A binder for this site had to solve a problem of mixed chemistry: covering exposed leucine, methionine and tyrosine side chains on a helix while accommodating the charges at either end and the polar backbone of a nearby loop. The target was a p2 response regulator binding domain-containing protein from Desulfosporosinus lacus, possibly just one domain of it, and the binder was an 83-residue minibinder. All structures and binding changes described here came from computation, and none was measured.

Target sequence: MMLKQAKNMEREYCITIHFEESGEADNEKALLLLYCMMKFADIIHYYPTDLVSDKECARIIKEEGFRIQFKTRYEPYELRAFFSKKCSFDIDVGI

Starting binder: MNKKKPINLSKEVKEAIKEFLEDTEKEVEELYKKKFLTEEDLKIAEAQYNALMFLKNSLGVKSPAIDILIQFLKLIINRFKNQ

Modelled complex:
Amino acid sequence: MMLKQAKNMEREYCITIHFEESGEADNEKALLLLYCMMKFADIIHYYPTDLVSDKECARIIKEEGFRIQFKTRYEPYELRAFFSKKCSFDIDVGI
Amino acid sequence: MNKKKPINLSKEVKEAIKEFLEDTEKEVEELYKKKFLTEEDLKIAEAQYNALMFLKNSLGVKSPAIDILIQFLKLIINRFKNQ
Repeated sequence: MMLKQAKNMEREYCITIHFEESGEADNEKALLLLYCMMKFADIIHYYPTDLVSDKECARIIKEEGFRIQFKTRYEPYELRAFFSKKCSFDIDVGI
Repeated sequence: MNKKKPINLSKEVKEAIKEFLEDTEKEVEELYKKKFLTEEDLKIAEAQYNALMFLKNSLGVKSPAIDILIQFLKLIINRFKNQ
């Protein structure tokens, strides 16, 4: 039974996050989200990539959402619980 | 690293980088949560920023985690300059 956890249960996800319109600007929300995710996931890629210096990033996030590609050992239902506390979102399973 | 013991470059360096990144994540969060940043906070943020840039540019450690932390530190430093 211990071997099932050593079975390399890492899963790759691609998600799109749409932030609610309260609080910080969307680029700051995206950076905070990435920071929280670093604690349990290996972040592979995210778009837009320049969250601080690019004036267009907040507009891109508001219009297209914030896209994140990452690996984690957690299952989809655990991720949905995490994201439902932070933001509304759409998950693109399968990349 | 203590007492001039031989360093296993790949293994010991990788562990030191991992510990540094874990510590840096905690320190960056604490700096971000502060409403008012002191000059000492700025010095800490700049030191962390320079260390991460060294990992990225001089040691060639490529990682989205490093890039995320660098961007957080840019936000913190910019906030100090604007308060």

The target's helical surface comprised E28, L31, L32, L34, Y35, M38 and K39, with strand residues I43 and Y46 and a loop from T49 to S53 alongside. The binder met it with helix 1, through E25, E29 and Y32, and with helix 3, from P64 to L75. Each trial mutated the template, meaning the best design up to that point, and was compared with it.

In trial 1, I68→M was predicted to make a much looser binder. In the template, I68 reached from helix 3 to the target's L34, M38, I43 and Y46, bridging helix and strand. The mutant yielded no reliable bound structure. Methionine is also hydrophobic, so the loss suggested that the compact, branched shape of isoleucine mattered.

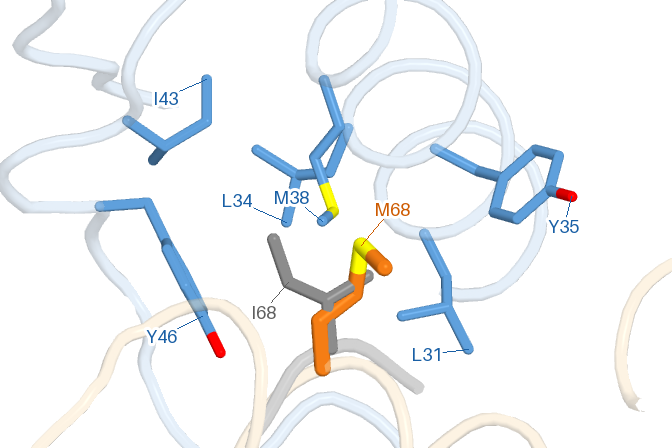
I68→M near target L34, M38, I43 and Y46, with the old side chain gray, the new one orange and target residues blue. Only one of the repeated predictions is pictured each time, with dashes for its possible hydrogen bonds; the text follows the consensus of the predictions, so the two can differ.

With I68→W/K74→F in trial 2, the binder was expected to hold the target far less avidly, and again could not be placed with confidence. The mutations put a large ring into the I68 cluster and replaced a lysine that had rested on target V52. Tryptophan may have been too bulky, although the two effects could not be separated.

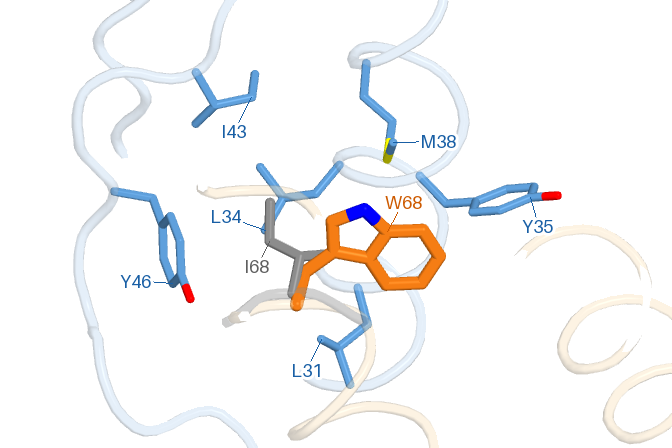
I68→W beside target L34, M38, I43 and Y46.

When Y32→M/Q71→S was introduced in trial 3, modelled binding weakened sharply, leaving no dependable complex. Binder Y32 had lain against target L32. Q71 had touched the target's L31 and V52 while hydrogen bonding to Y46 and the backbone of T49 and L51. Serine is probably too short to span that network, but the lost aromatic ring may also have contributed.

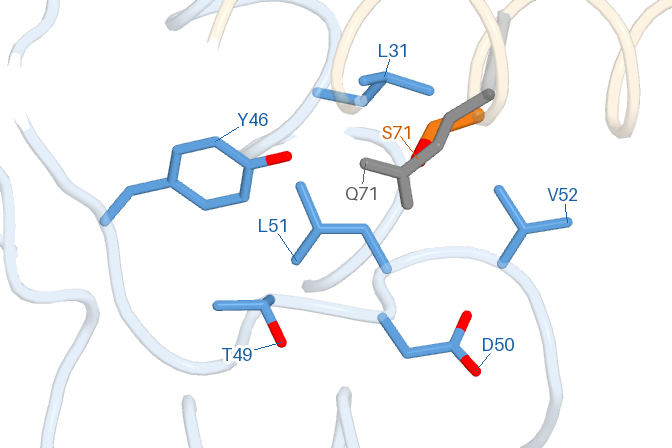
Q71→S with target L31, Y46 and the T49 to V52 loop.

Trial 4 altered the binder by E25→M/P64→A, and its predicted grip tightened greatly. The partners stayed the same: M25 lay against target Y35 and M38 and kept the backbone hydrogen bond to Y35, while A64 touched target I43 as proline had. Methionine plausibly suited these greasy neighbors better than a carboxylate, which is costly to take out of water, and alanine may have eased the start of helix 3. Neither was tested alone, and both entered the template.

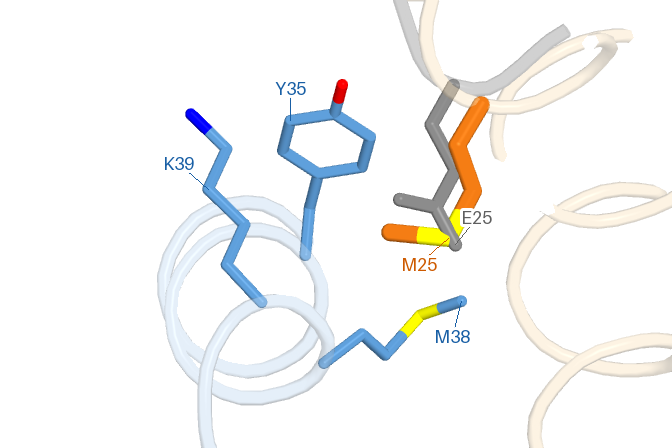
E25→M beside target Y35, M38 and K39.

The A65→W variant of trial 5 was predicted to bind less strongly. A65, on helix 3, had only grazed target M38. Tryptophan made fuller contact with it, and binder M25 additionally reached target K39. These gains did not explain the decline, though a large ring may have disturbed how the helix sat.

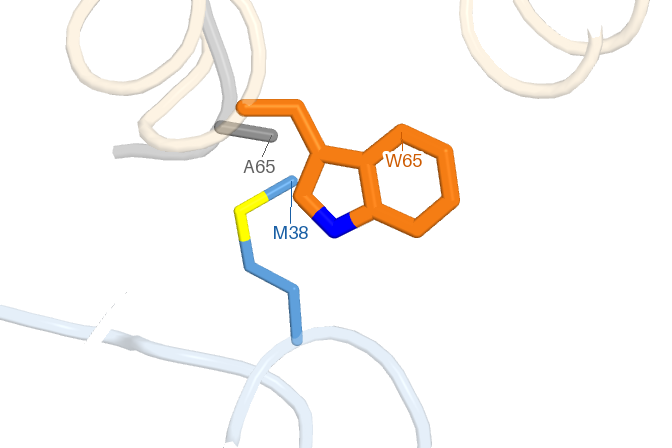
A65→W next to target M38.

For computed binding, M25→Q/L69→F in trial 6 was highly detrimental. Q25 kept its interactions with target Y35 but lost M38. On helix 3, F69 touched Y35 as well as M38, which leucine had already covered. A more polar residue at 25, crowding by the ring at 69, or both could have been responsible.

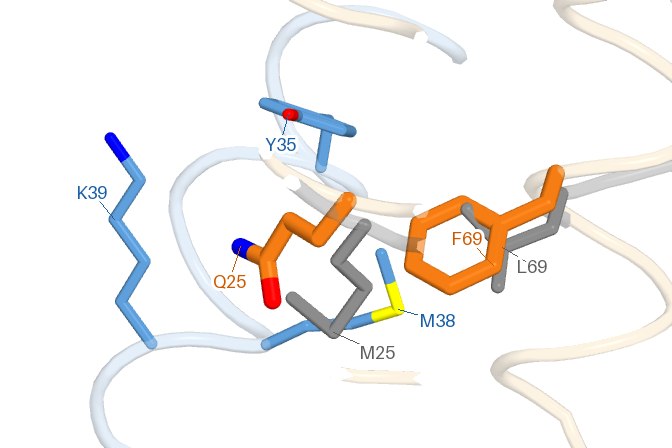
M25→Q/L69→F around target Y35, M38 and K39.

In trial 7, D67→A/L69→Y was predicted to leave the binder much looser than the template. Position 67 only brushed target Y46 before and after, and Y69 still met target M38. Binder K74 picked up target V52, but M25 lost M38. Both aromatic replacements of L69 had thus coincided with that loss at position 25, hinting that a ring intruded on its neighbor, although each had a companion mutation.

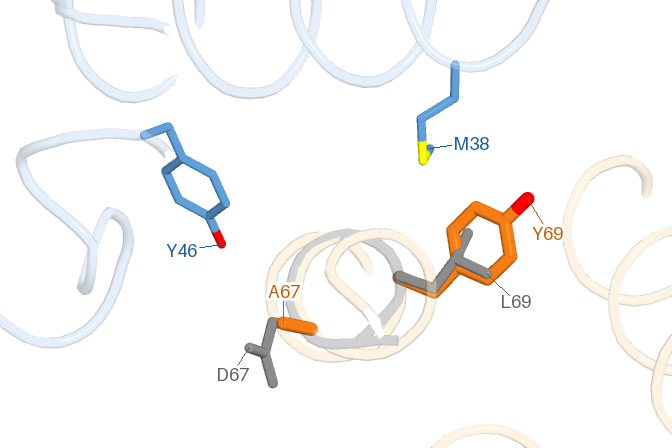
D67→A/L69→Y with target M38 and Y46.

With Q71→K/L75→K in trial 8, predicted avidity for the target fell steeply, and no trustworthy bound arrangement emerged. Lysine lacks the amide with which Q71 had both donated and accepted hydrogen bonds, in principle a good match for target Y46 and the loop backbone. L75 had leaned on target E28, where a positive charge might seem attractive, but any such benefit failed to rescue the pair.

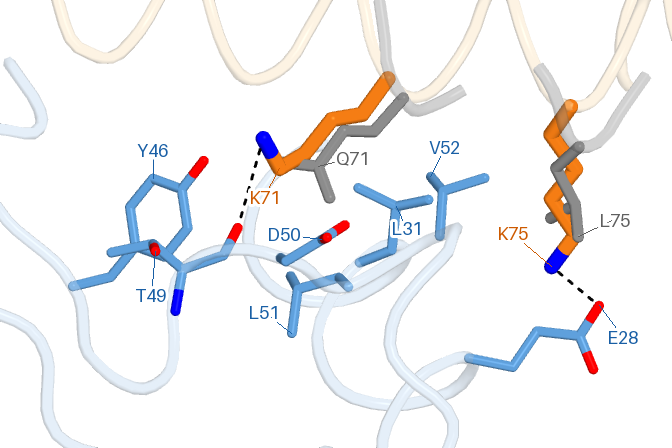
Q71→K/L75→K near target E28, L31, Y46 and the T49 to V52 loop.

Introducing A64→D/L75→N in trial 9 severely weakened binding in the model, which could not settle on a complex. A64 had touched target I43, and L75 had met target E28. Making both ends of this stretch of helix 3 polar probably exacted a price for shedding water, particularly with an aspartate facing isoleucine.

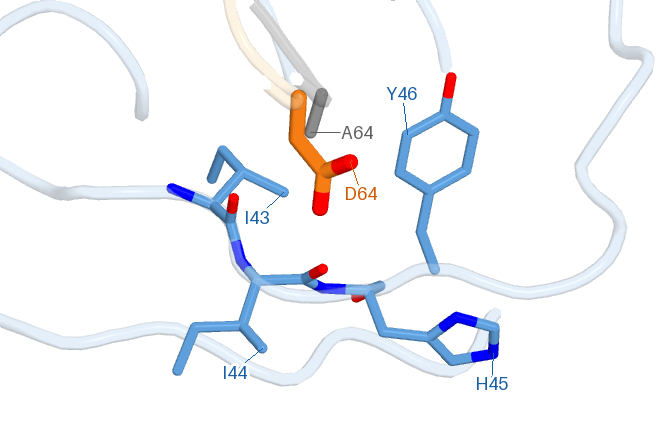
A64→D beside the target segment from I43 to Y46.

Trial 10 changed the binder by A65→L, which greatly loosened its computed grip. Leucine pressed on target M38 where alanine had scarcely reached, but binder L69 lost M38 and binder E29 lost its salt bridge to target K39. As with tryptophan, a larger side chain here seemed to disturb the existing fit more than it added to it.

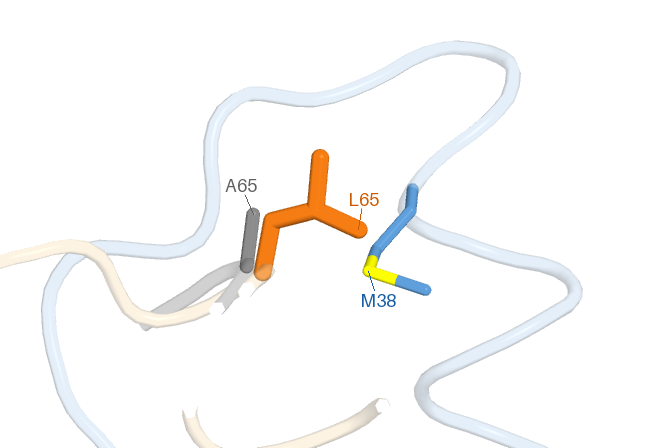
A65→L next to target M38.

The Y32→F variant of trial 11 was predicted to bind less strongly. This helix 1 ring lay against target L32 with or without its hydroxyl, so the contacts did not explain the result. The hydroxyl may have been useful near the acidic target E28.

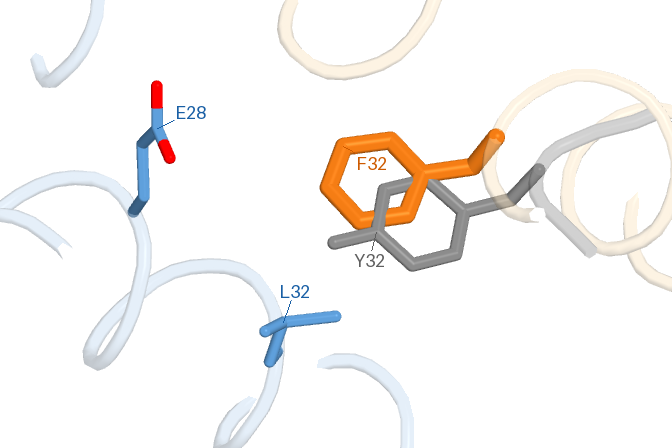
Binder Y32→F with target E28 and L32.

As far as modelled binding went, F72→L in trial 12 was beneficial. F72 had stretched from helix 3 across target L31, L32 and Y35. Leucine kept L31 and Y35 and gave up L32, while binder Q71 regained a contact with target V52 that the template had lacked. A somewhat smaller hydrophobic side chain may have let the helix settle better against the loop. L72 was carried forward.

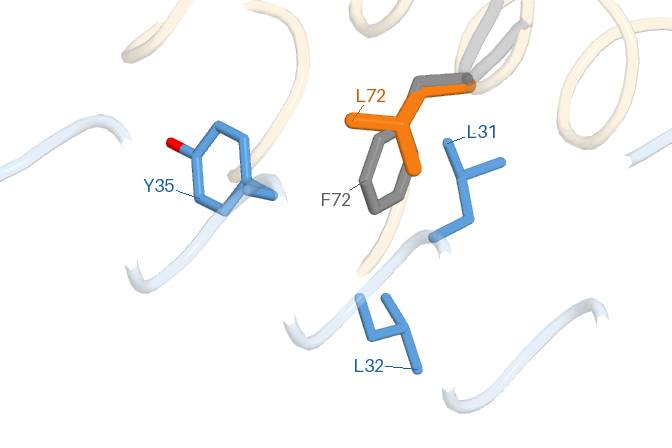
F72→L among target L31, L32 and Y35.

In trial 13, M1→S/E29→R was predicted to make a tighter binder. Position 1, at the binder's N-terminus, had no lasting target contact in either form. On helix 1, E29 had formed a hydrogen bond with target Y35 and a salt bridge with target K39. Arginine gave up both and brought a like charge near K39, while still lying against Y35. The contacts did not account for the gain, though arginine's flat guanidinium group can interact well with aromatic rings. The mutations were not separated, and both joined the template.

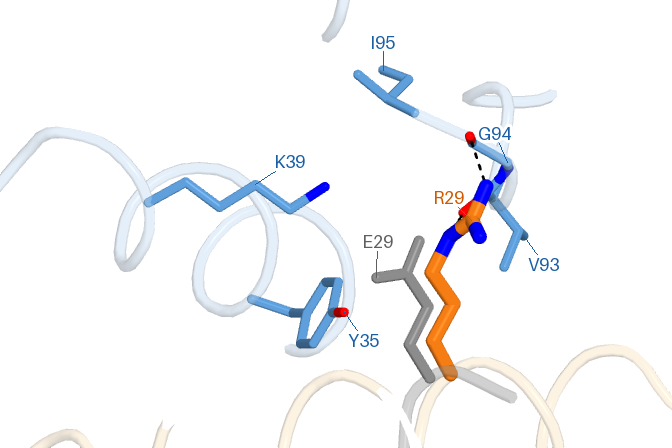
E29→R with target Y35, K39 and V93 to I95.

With K74→R/L75→Q in trial 14, the binder was expected to bind less avidly. K74 had rested on target V52, whereas arginine found no stable partner. L75 had by now been touching target E28 and L31, and glutamine kept only L31. The pair apparently thinned the nonpolar cover at this edge of the site.

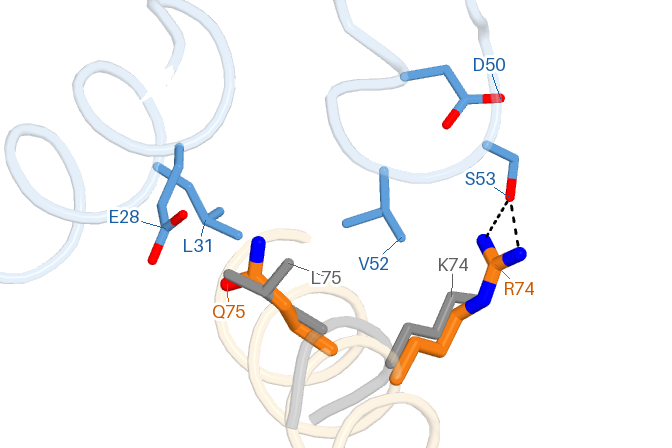
K74→R/L75→Q near target E28, L31 and V52.

When M25→E/R29→K was introduced in trial 15, predicted binding dropped markedly. E25 kept methionine's partners, target Y35 and M38, and K29 still lay on Y35, no longer crowding the charge of target K39. Binder I68 traded target Y46 for Y35. The decline fitted a preference for a nonpolar residue at 25, but the loss of arginine could have shared the blame.

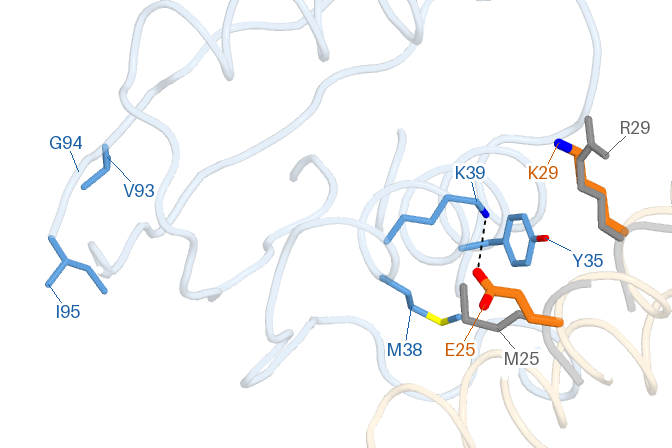
M25→E/R29→K around target Y35, M38 and K39.

Trial 16 altered the binder by N2→R, and its modelled grip stayed about as it was. Neither residue in this N-terminal loop engaged the target consistently, so the added charge presumably had nothing to act on. The template kept N2.

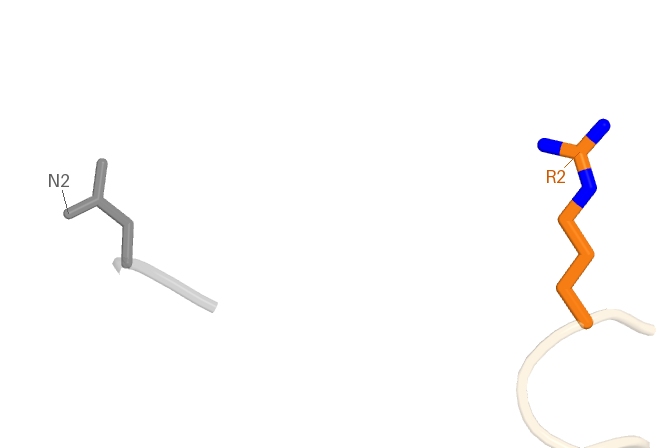
N2→R, with the old binder laid onto the new pose and no target residue close enough to draw.

The E19→D variant of trial 17 was expected to bind about as strongly as the template. It shortened an acidic side chain on helix 1 that had no regular contact with the target before or after, and it was not retained.

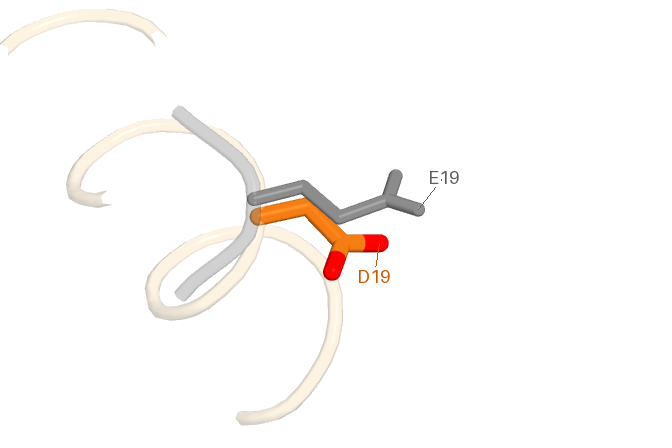
E19→D, with no target residue near enough to be shown.

For predicted binding, A65→I/L75→I in trial 18 was detrimental. I65 made fuller contact with target M38, and I75 added target V52 to E28 and L31, but binder Q71 lost its hydrogen bond to the backbone of target T49. The extra packing may have come at the expense of that polar geometry. The result agreed with the other enlargements of A65, although I75 could also have played a part.

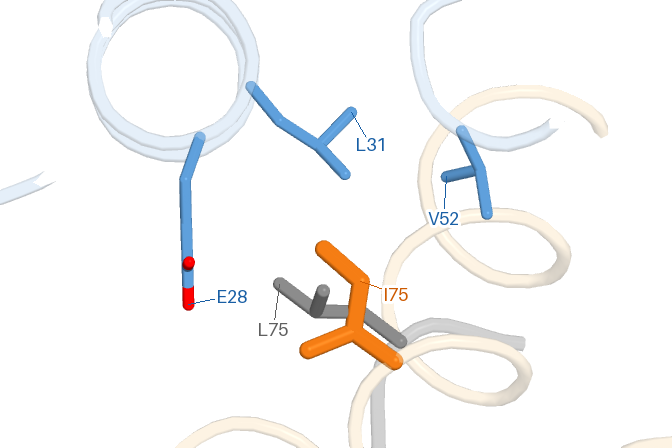
L75→I with target E28, L31 and V52.

In trial 19, K35→P/L72→A was predicted to make the binder far looser. Binder position 35, in a loop, stayed clear of the target, while A72 hardly reached the target L31 and Y35 that leucine had covered. Helix 1 contacts shifted too: binder V28 met target Y35 and R29 gained a backbone hydrogen bond to it, but M25 stopped packing against it, and Y32 lost a hydrogen bond that it made to target E28 in the template. Alanine probably left a gap, and proline may have strained the loop.

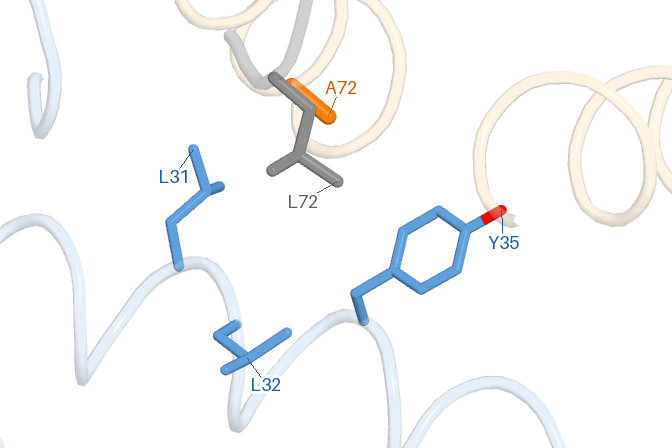
L72→A among target L31, L32 and Y35.

The best design overall was the one from trial 13, carrying M1→S/E25→M/E29→R/P64→A/F72→L. It had a confidently modelled interface and was predicted to bind far better than the starting binder.

Final binder: SNKKKPINLSKEVKEAIKEFLEDTMKEVRELYKKKFLTEEDLKIAEAQYNALMFLKNSLGVKSAAIDILIQLLKLIINRFKNQ

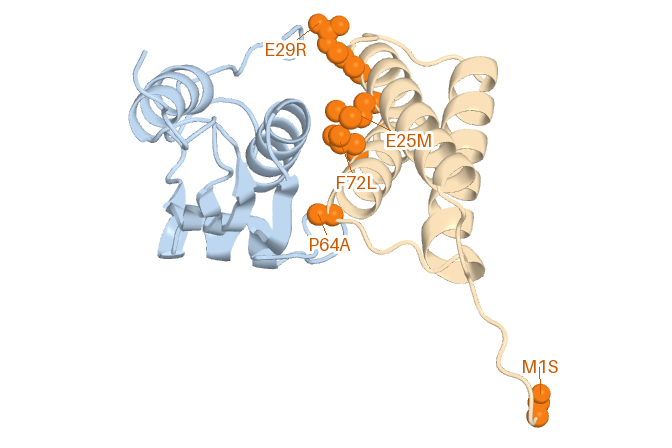
The final complex, with the target pale blue, the binder pale orange and side chains that differ from the start as orange spheres.

The predictions favored a closely fitted hydrophobic core on binder helix 3. They preferred isoleucine at 68, between target L34, M38, I43 and Y46, and leucine at 72, against target L31 and Y35, where phenylalanine seemed too large and alanine probably too small. Alanine did best at 65. With less certainty, because the mutations were paired, they favored alanine at 64, leucine at 69 and 75, lysine at 74, and glutamine at 71 to bond with target Y46 and the loop backbone.

On binder helix 1, they favored tyrosine at 32, within reach of target E28 and L32, and, again from paired changes, methionine at 25 and arginine at 29 around target Y35. They argued against bulk at 65 and 68, rings at 69, polar replacements for the nonpolar contact residues and any disruption of the Q71 network. On this surface, the model favored side chains that fitted without displacing their neighbors over those that simply touched more of the target.